Interviewer: The target is glutaredoxin, with this sequence: MSYEELFPKLDAFVESNKVVLFMKGDPEAPKCGFSKKVVEALKNEGVESFAHMNILANDTLREGVKKYSDWPTYPQLYVDGEFVGGCDIVLQMAEDGELHELLLEKGVITA

The starting minibinder is: SKEEYEKERREKIIKTAKRQMEFLEKKFAKRGVSKEELQRRADELAEEKGDSKLYENFSESAVDGGNFLTYLKLYVRSKKLVEQQ

Predicted complex (target, then binder):
Amino acid sequence: MSYEELFPKLDAFVESNKVVLFMKGDPEAPKCGFSKKVVEALKNEGVESFAHMNILANDTLREGVKKYSDWPTYPQLYVDGEFVGGCDIVLQMAEDGELHELLLEKGVITA
Amino acid sequence: SKEEYEKERREKIIKTAKRQMEFLEKKFAKRGVSKEELQRRADELAEEKGDSKLYENFSESAVDGGNFLTYLKLYVRSKKLVEQQ
């Protein structure tokens, strides 16, 4: 699958799911400590389930998502179709309360 | 059309890049780094001329020093995308 074919599919995925995590492994079995930390941060905010893609499953996906977001690392968090950041940005947002505020604003969680 | 799709995708990348720059500017400001200082360091990295150390005078928070360079690189990438339009 080419990137030209991949990108519209990624558009559909991030637009149809309020929370999307591109990660190494799966939420129940992360393959990277950075991916695990973001999964835990989401659960700590009250996000019980979210959509994901395990980018280790496909090299086209792994390289293509980096080009799609113009972000060179994993994990990558999307909320309401917009790229939020990777592990360090997401964890900082959680520490500062900004992740909680974003999830409330987008209707992902309730107070 | 294919041309319209790529134009729209590019616009989303630029919009996200602008949001990333604003977020990072706020992040650095909370750490005592002015927008002017951030932009100066970003320009230096983009020029690739010096051996400047990107972590100088920044917090040694538990998040770690390695992430500061990653943030600055991402700021540089985002800034370039916005400037290319």

Designer: All structures and outcomes here are computed predictions, not measurements.

Interviewer: What happens with Arg9Gly, in the binder's first helix?

Designer: The modelled interface deteriorates. Arg9 rests against target Phe7, whereas the glycine variant cannot be placed reliably. Glycine removes that packing and tends to loosen helices, and either could matter.

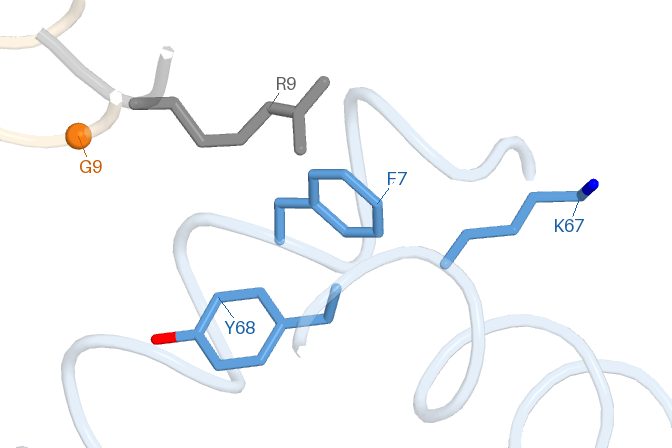
Arg9Gly near target Phe7, Lys67 and Tyr68, with the old side chain gray, the new orange and target residues blue. Each close-up shows one of several predicted models, with close polar atoms joined by dashes; the text follows the consensus of the predictions, so the two can differ.

Interviewer: And Lys27Leu, further along that helix?

Designer: The modelled interface holds steady, so the start remains the incumbent. A salt bridge to target Asp96 gives way to a glancing contact with Gln92, suggesting the bridge is dispensable.

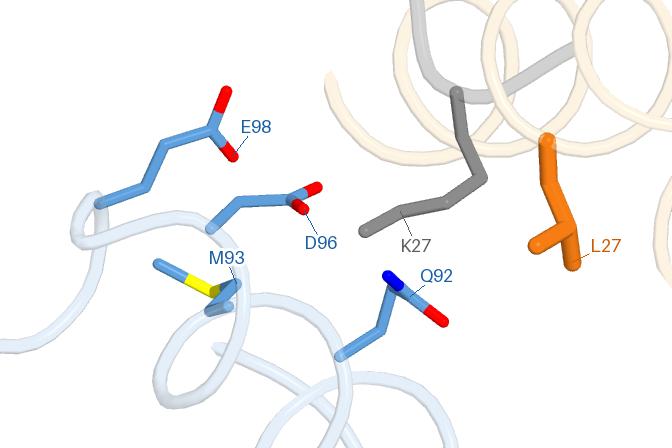
Lys27Leu beside target Gln92 and Asp96.

Interviewer: What about Arg31Ser?

Designer: It leaves the modelled interface much the same and is not kept. Neither residue, late in the first helix, touches the target consistently.

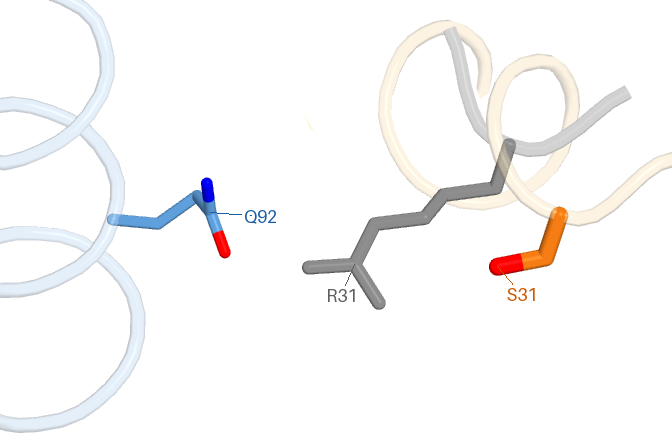
Arg31Ser with target Gln92.

Interviewer: How does Arg9Asp fare?

Designer: The modelled interface deteriorates, with no dependable binding arrangement. Like glycine, aspartate lacks the long chain that arginine lays against target Phe7, so reach may matter here.

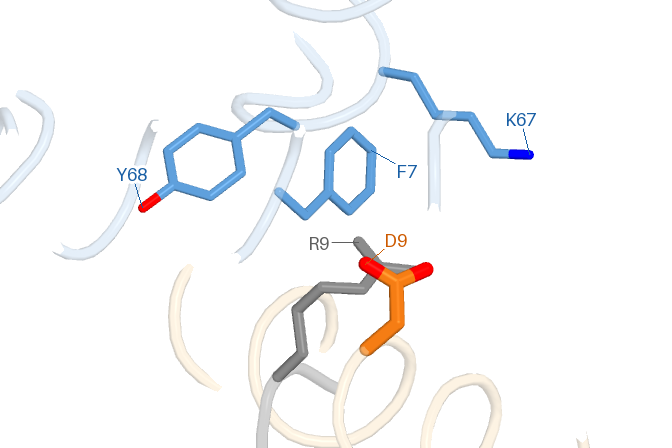
Arg9Asp near target Phe7, Lys67 and Tyr68.

Interviewer: What does Tyr5Met do, early in the helix?

Designer: The modelled interface is essentially unchanged, and tyrosine stays. Methionine keeps the contact with target Pro8 but loses Phe7 and a hydrogen bond to Asp11. Binder Arg9 gains packing against target Tyr68, which may compensate.

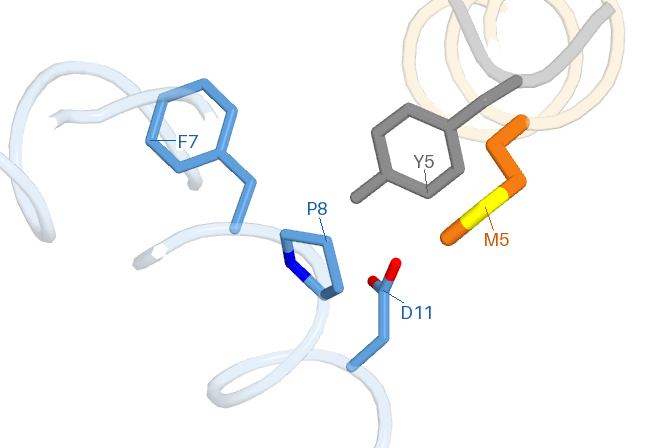
Tyr5Met beside target Phe7, Pro8 and Asp11.

Interviewer: And Lys12Ser?

Designer: Here the modelled interface deteriorates. Lys12 forms a salt bridge with target Glu15, which short, neutral serine cannot reproduce. That loss is a plausible cause, though the variant's placement is uncertain.

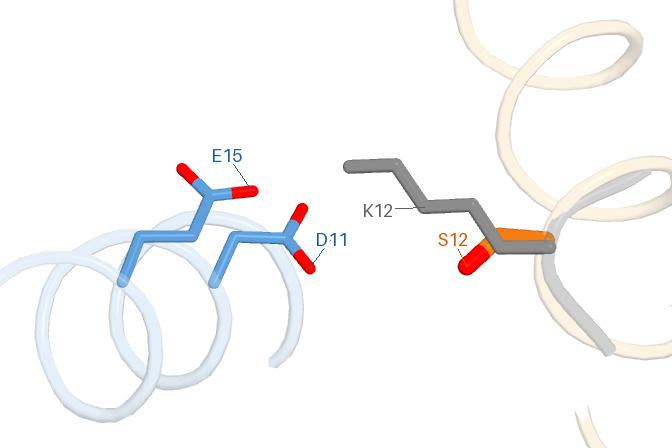
Lys12Ser laid onto the incumbent's pose, near target Asp11 and Glu15.

Interviewer: Lys26Arg keeps the charge. What follows?

Designer: The modelled interface improves, making this the incumbent. Lysine had no stable partner, while arginine forms a salt bridge with target Glu98, perhaps through its longer reach and broader charged group. Elsewhere, binder Glu60 meets target Phe34, and binder Tyr71 hydrogen-bonds to target Gln92.

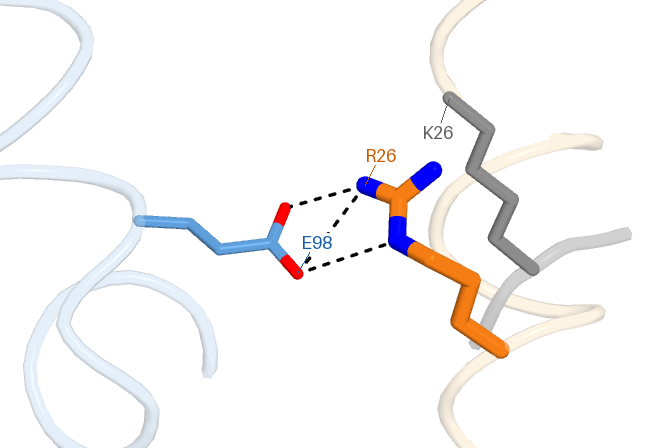
Lys26Arg beside target Glu98.

Interviewer: What comes of adding Ile13Trp?

Designer: With that mutation the modelled interface deteriorates. Isoleucine, midway along the first helix, sits against target Ser69 and Asp70. Tryptophan keeps Asp70 and hydrogen-bonds to the target's Tyr68 backbone, but the binder shifts. Its Arg9 changes partners, and its Lys2 and Phe23 lose packing against target Glu4 and Glu98, respectively. The ring may fit this loop less well.

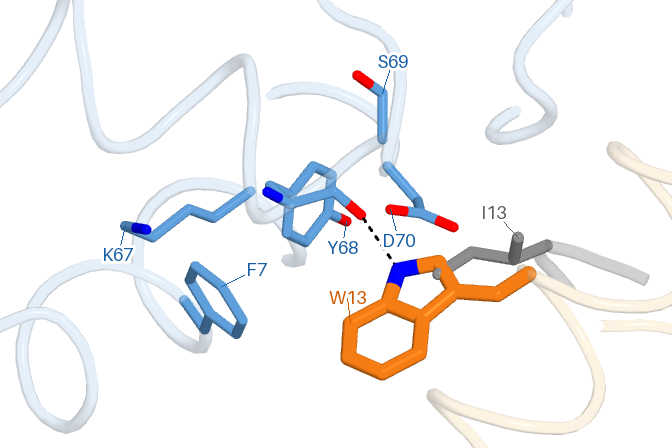
Ile13Trp near target Tyr68, Ser69 and Asp70.

Interviewer: And the Tyr5Asn trial?

Designer: The modelled interface deteriorates sharply. Tyrosine lies against target Phe7 and hydrogen-bonds to Asp11, while the asparagine variant finds no convincing placement. Since methionine was tolerated without that bond, a sizeable hydrophobic surface is probably what counts.

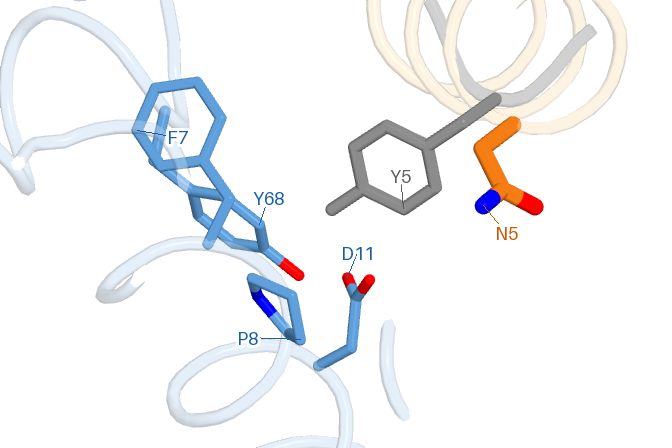
Tyr5Asn near target Phe7, Pro8 and Asp11.

Interviewer: How about Gln20His?

Designer: The modelled interface improves, and His20 joins Arg26 in the incumbent. Histidine preserves glutamine's hydrogen bond to the backbone of target Val84 and adds packing against Trp71 and Ile89. A compact polar ring seems to suit an exposed backbone flanked by hydrophobic residues, although binder Leu74 loses contact with target Ile89.

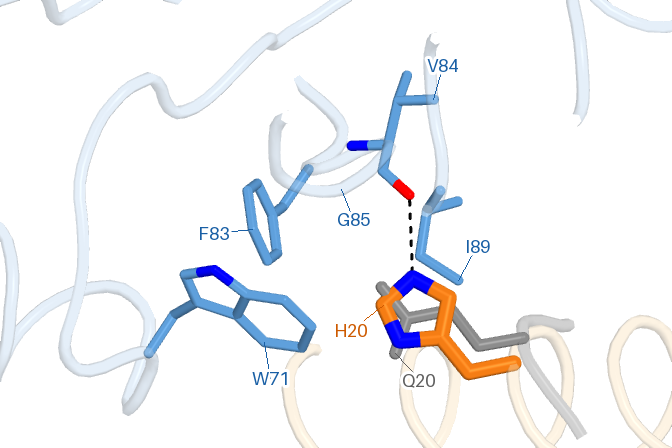
Gln20His among target Trp71, Val84 and Ile89.

Interviewer: What does Arg19Gly do next door?

Designer: It makes little difference to the modelled interface, so arginine stays. Its hydrogen bond to the backbone of target Phe83 disappears without replacement, and apparently contributes little.

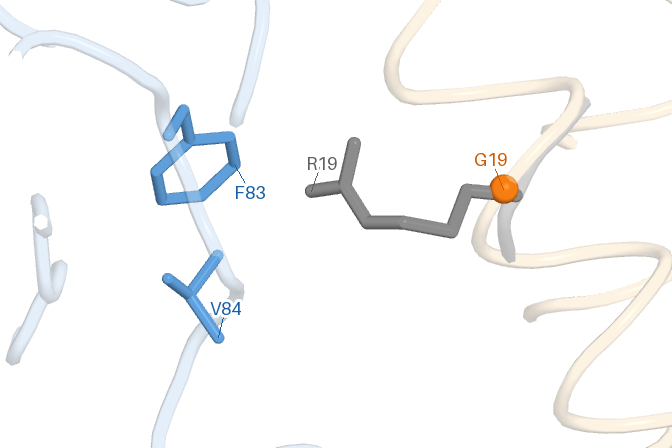
Arg19Gly beside target Phe83 and Val84.

Interviewer: And Lys27Gln?

Designer: This mutation improves the modelled interface and is carried forward. Going into this trial, Lys27 touches and hydrogen-bonds to target Gln92. Glutamine keeps that packing and bonds to target Asp96, which also gains a salt bridge from binder Lys30, while binder Phe58 and Glu60 lose contacts. Leucine brought no gain in the starting design, so the polar network may matter more than simply removing the charge.

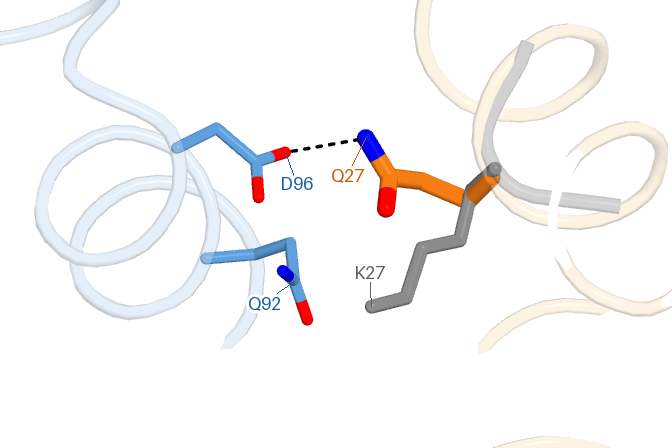
Lys27Gln beside target Gln92 and Asp96.

Interviewer: What happens with Thr16Phe?

Designer: The modelled interface deteriorates severely. Threonine only grazes target Phe83, whereas phenylalanine contacts Trp71, Phe83, Val84 and Gly85. Binder Phe58 and Glu60 gain contacts too, though binder Tyr71 loses packing against target Gln92. These contacts do not explain such a large setback; crowding against the target's strand is one possibility.

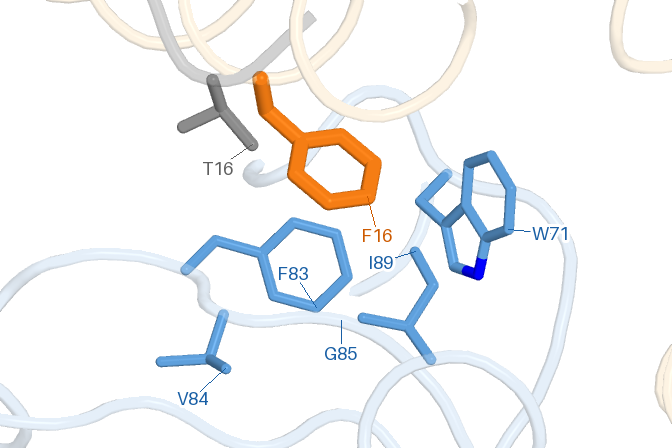
Thr16Phe among target Trp71, Phe83, Val84 and Gly85.

Interviewer: How does Ile13Met compare with the incumbent?

Designer: The modelled interface deteriorates. Methionine touches target Asp70 but loses Ser69, and binder Arg10 loses its salt bridge to that aspartate. Tryptophan also gave up Ser69, suggesting that isoleucine's compact, branched shape suits this loop.

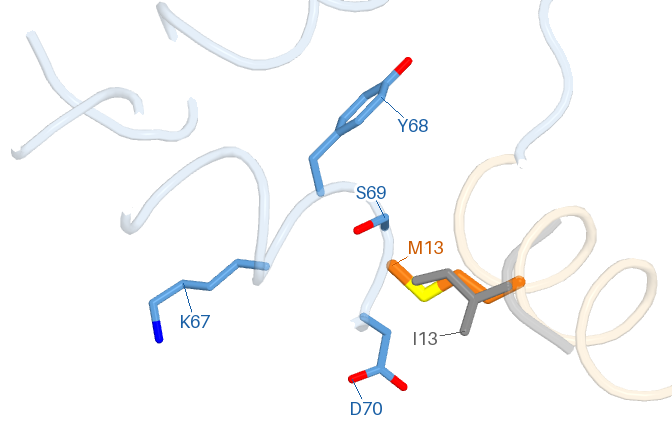
Ile13Met near target Ser69 and Asp70.

Interviewer: And Arg19Phe?

Designer: The modelled interface stays about level, and the incumbent stands. Phenylalanine trades the bond to target Phe83 for packing against Met93. Binder Thr16 picks up a bond to that Phe83 backbone and binder Leu24 meets target Ile89, while binder His20 loses its Phe83 contact. With glycine also tolerated, position 19 looks permissive.

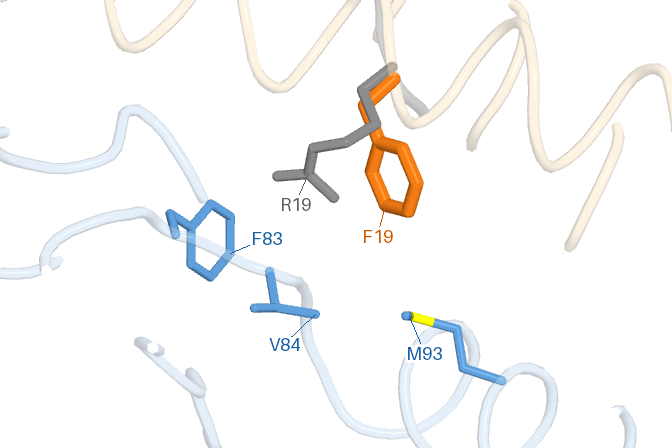
Arg19Phe near target Phe83, Val84 and Met93.

Interviewer: What about Lys2Arg, at the start of the helix?

Designer: There is no appreciable change in the modelled interface, so lysine remains. Arginine still lies against target Glu4 but lacks the salt bridge, which seems to matter little.

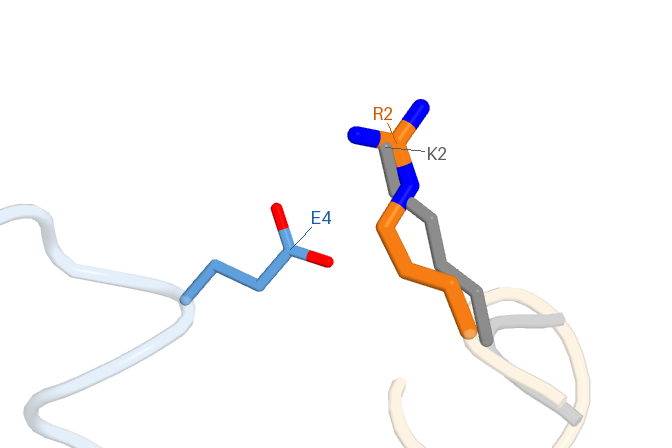
Lys2Arg beside target Glu4.

Interviewer: Which design comes out best overall?

Designer: The one carrying Gln20His/Lys26Arg/Lys27Gln. Its modelled interface improves greatly on the start and is predicted with confidence. Its sequence is: SKEEYEKERREKIIKTAKRHMEFLERQFAKRGVSKEELQRRADELAEEKGDSKLYENFSESAVDGGNFLTYLKLYVRSKKLVEQQ

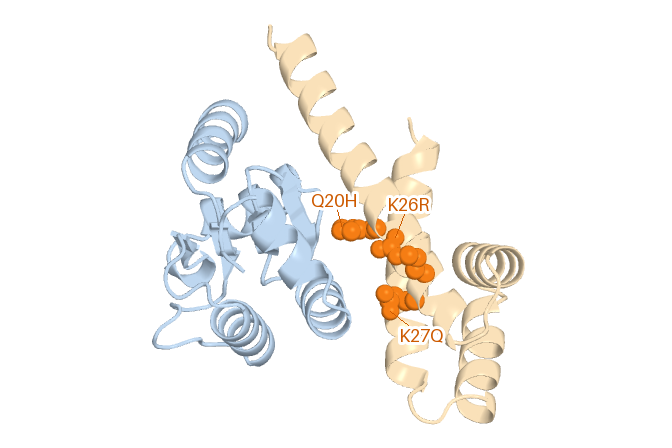
The final complex, with the target pale blue, the binder pale orange and the Gln20His/Lys26Arg/Lys27Gln side chains as orange spheres.

Interviewer: So what does this target want from a binder?

Designer: The predictions favor a long first helix with well-matched side chains. Early on, that means a sizeable hydrophobic residue at binder position 5 and long Arg9, both near target Phe7, with Lys12 near target Glu15. In the middle, they favor branched Ile13 against the target's Ser69 and Asp70, a small residue like threonine at 16, and His20 to combine a bond to the target's Val84 backbone with hydrophobic packing. Further along, positive Arg26 and polar Gln27 suit target Glu98 and Asp96.

Binder Phe23 covers target Ile89 and Met93, while Tyr71, Leu74 and Arg77 of the fourth helix meet target Gln92, Trp71 and Asp70, respectively, though no trial tests those positions.

Binder positions 2, 19 and 31 tolerate the mutations tried. The predictions disfavor short replacements at 5, 9 and 12, longer side chains at 13, and a bulky ring at 16, even when it adds contacts.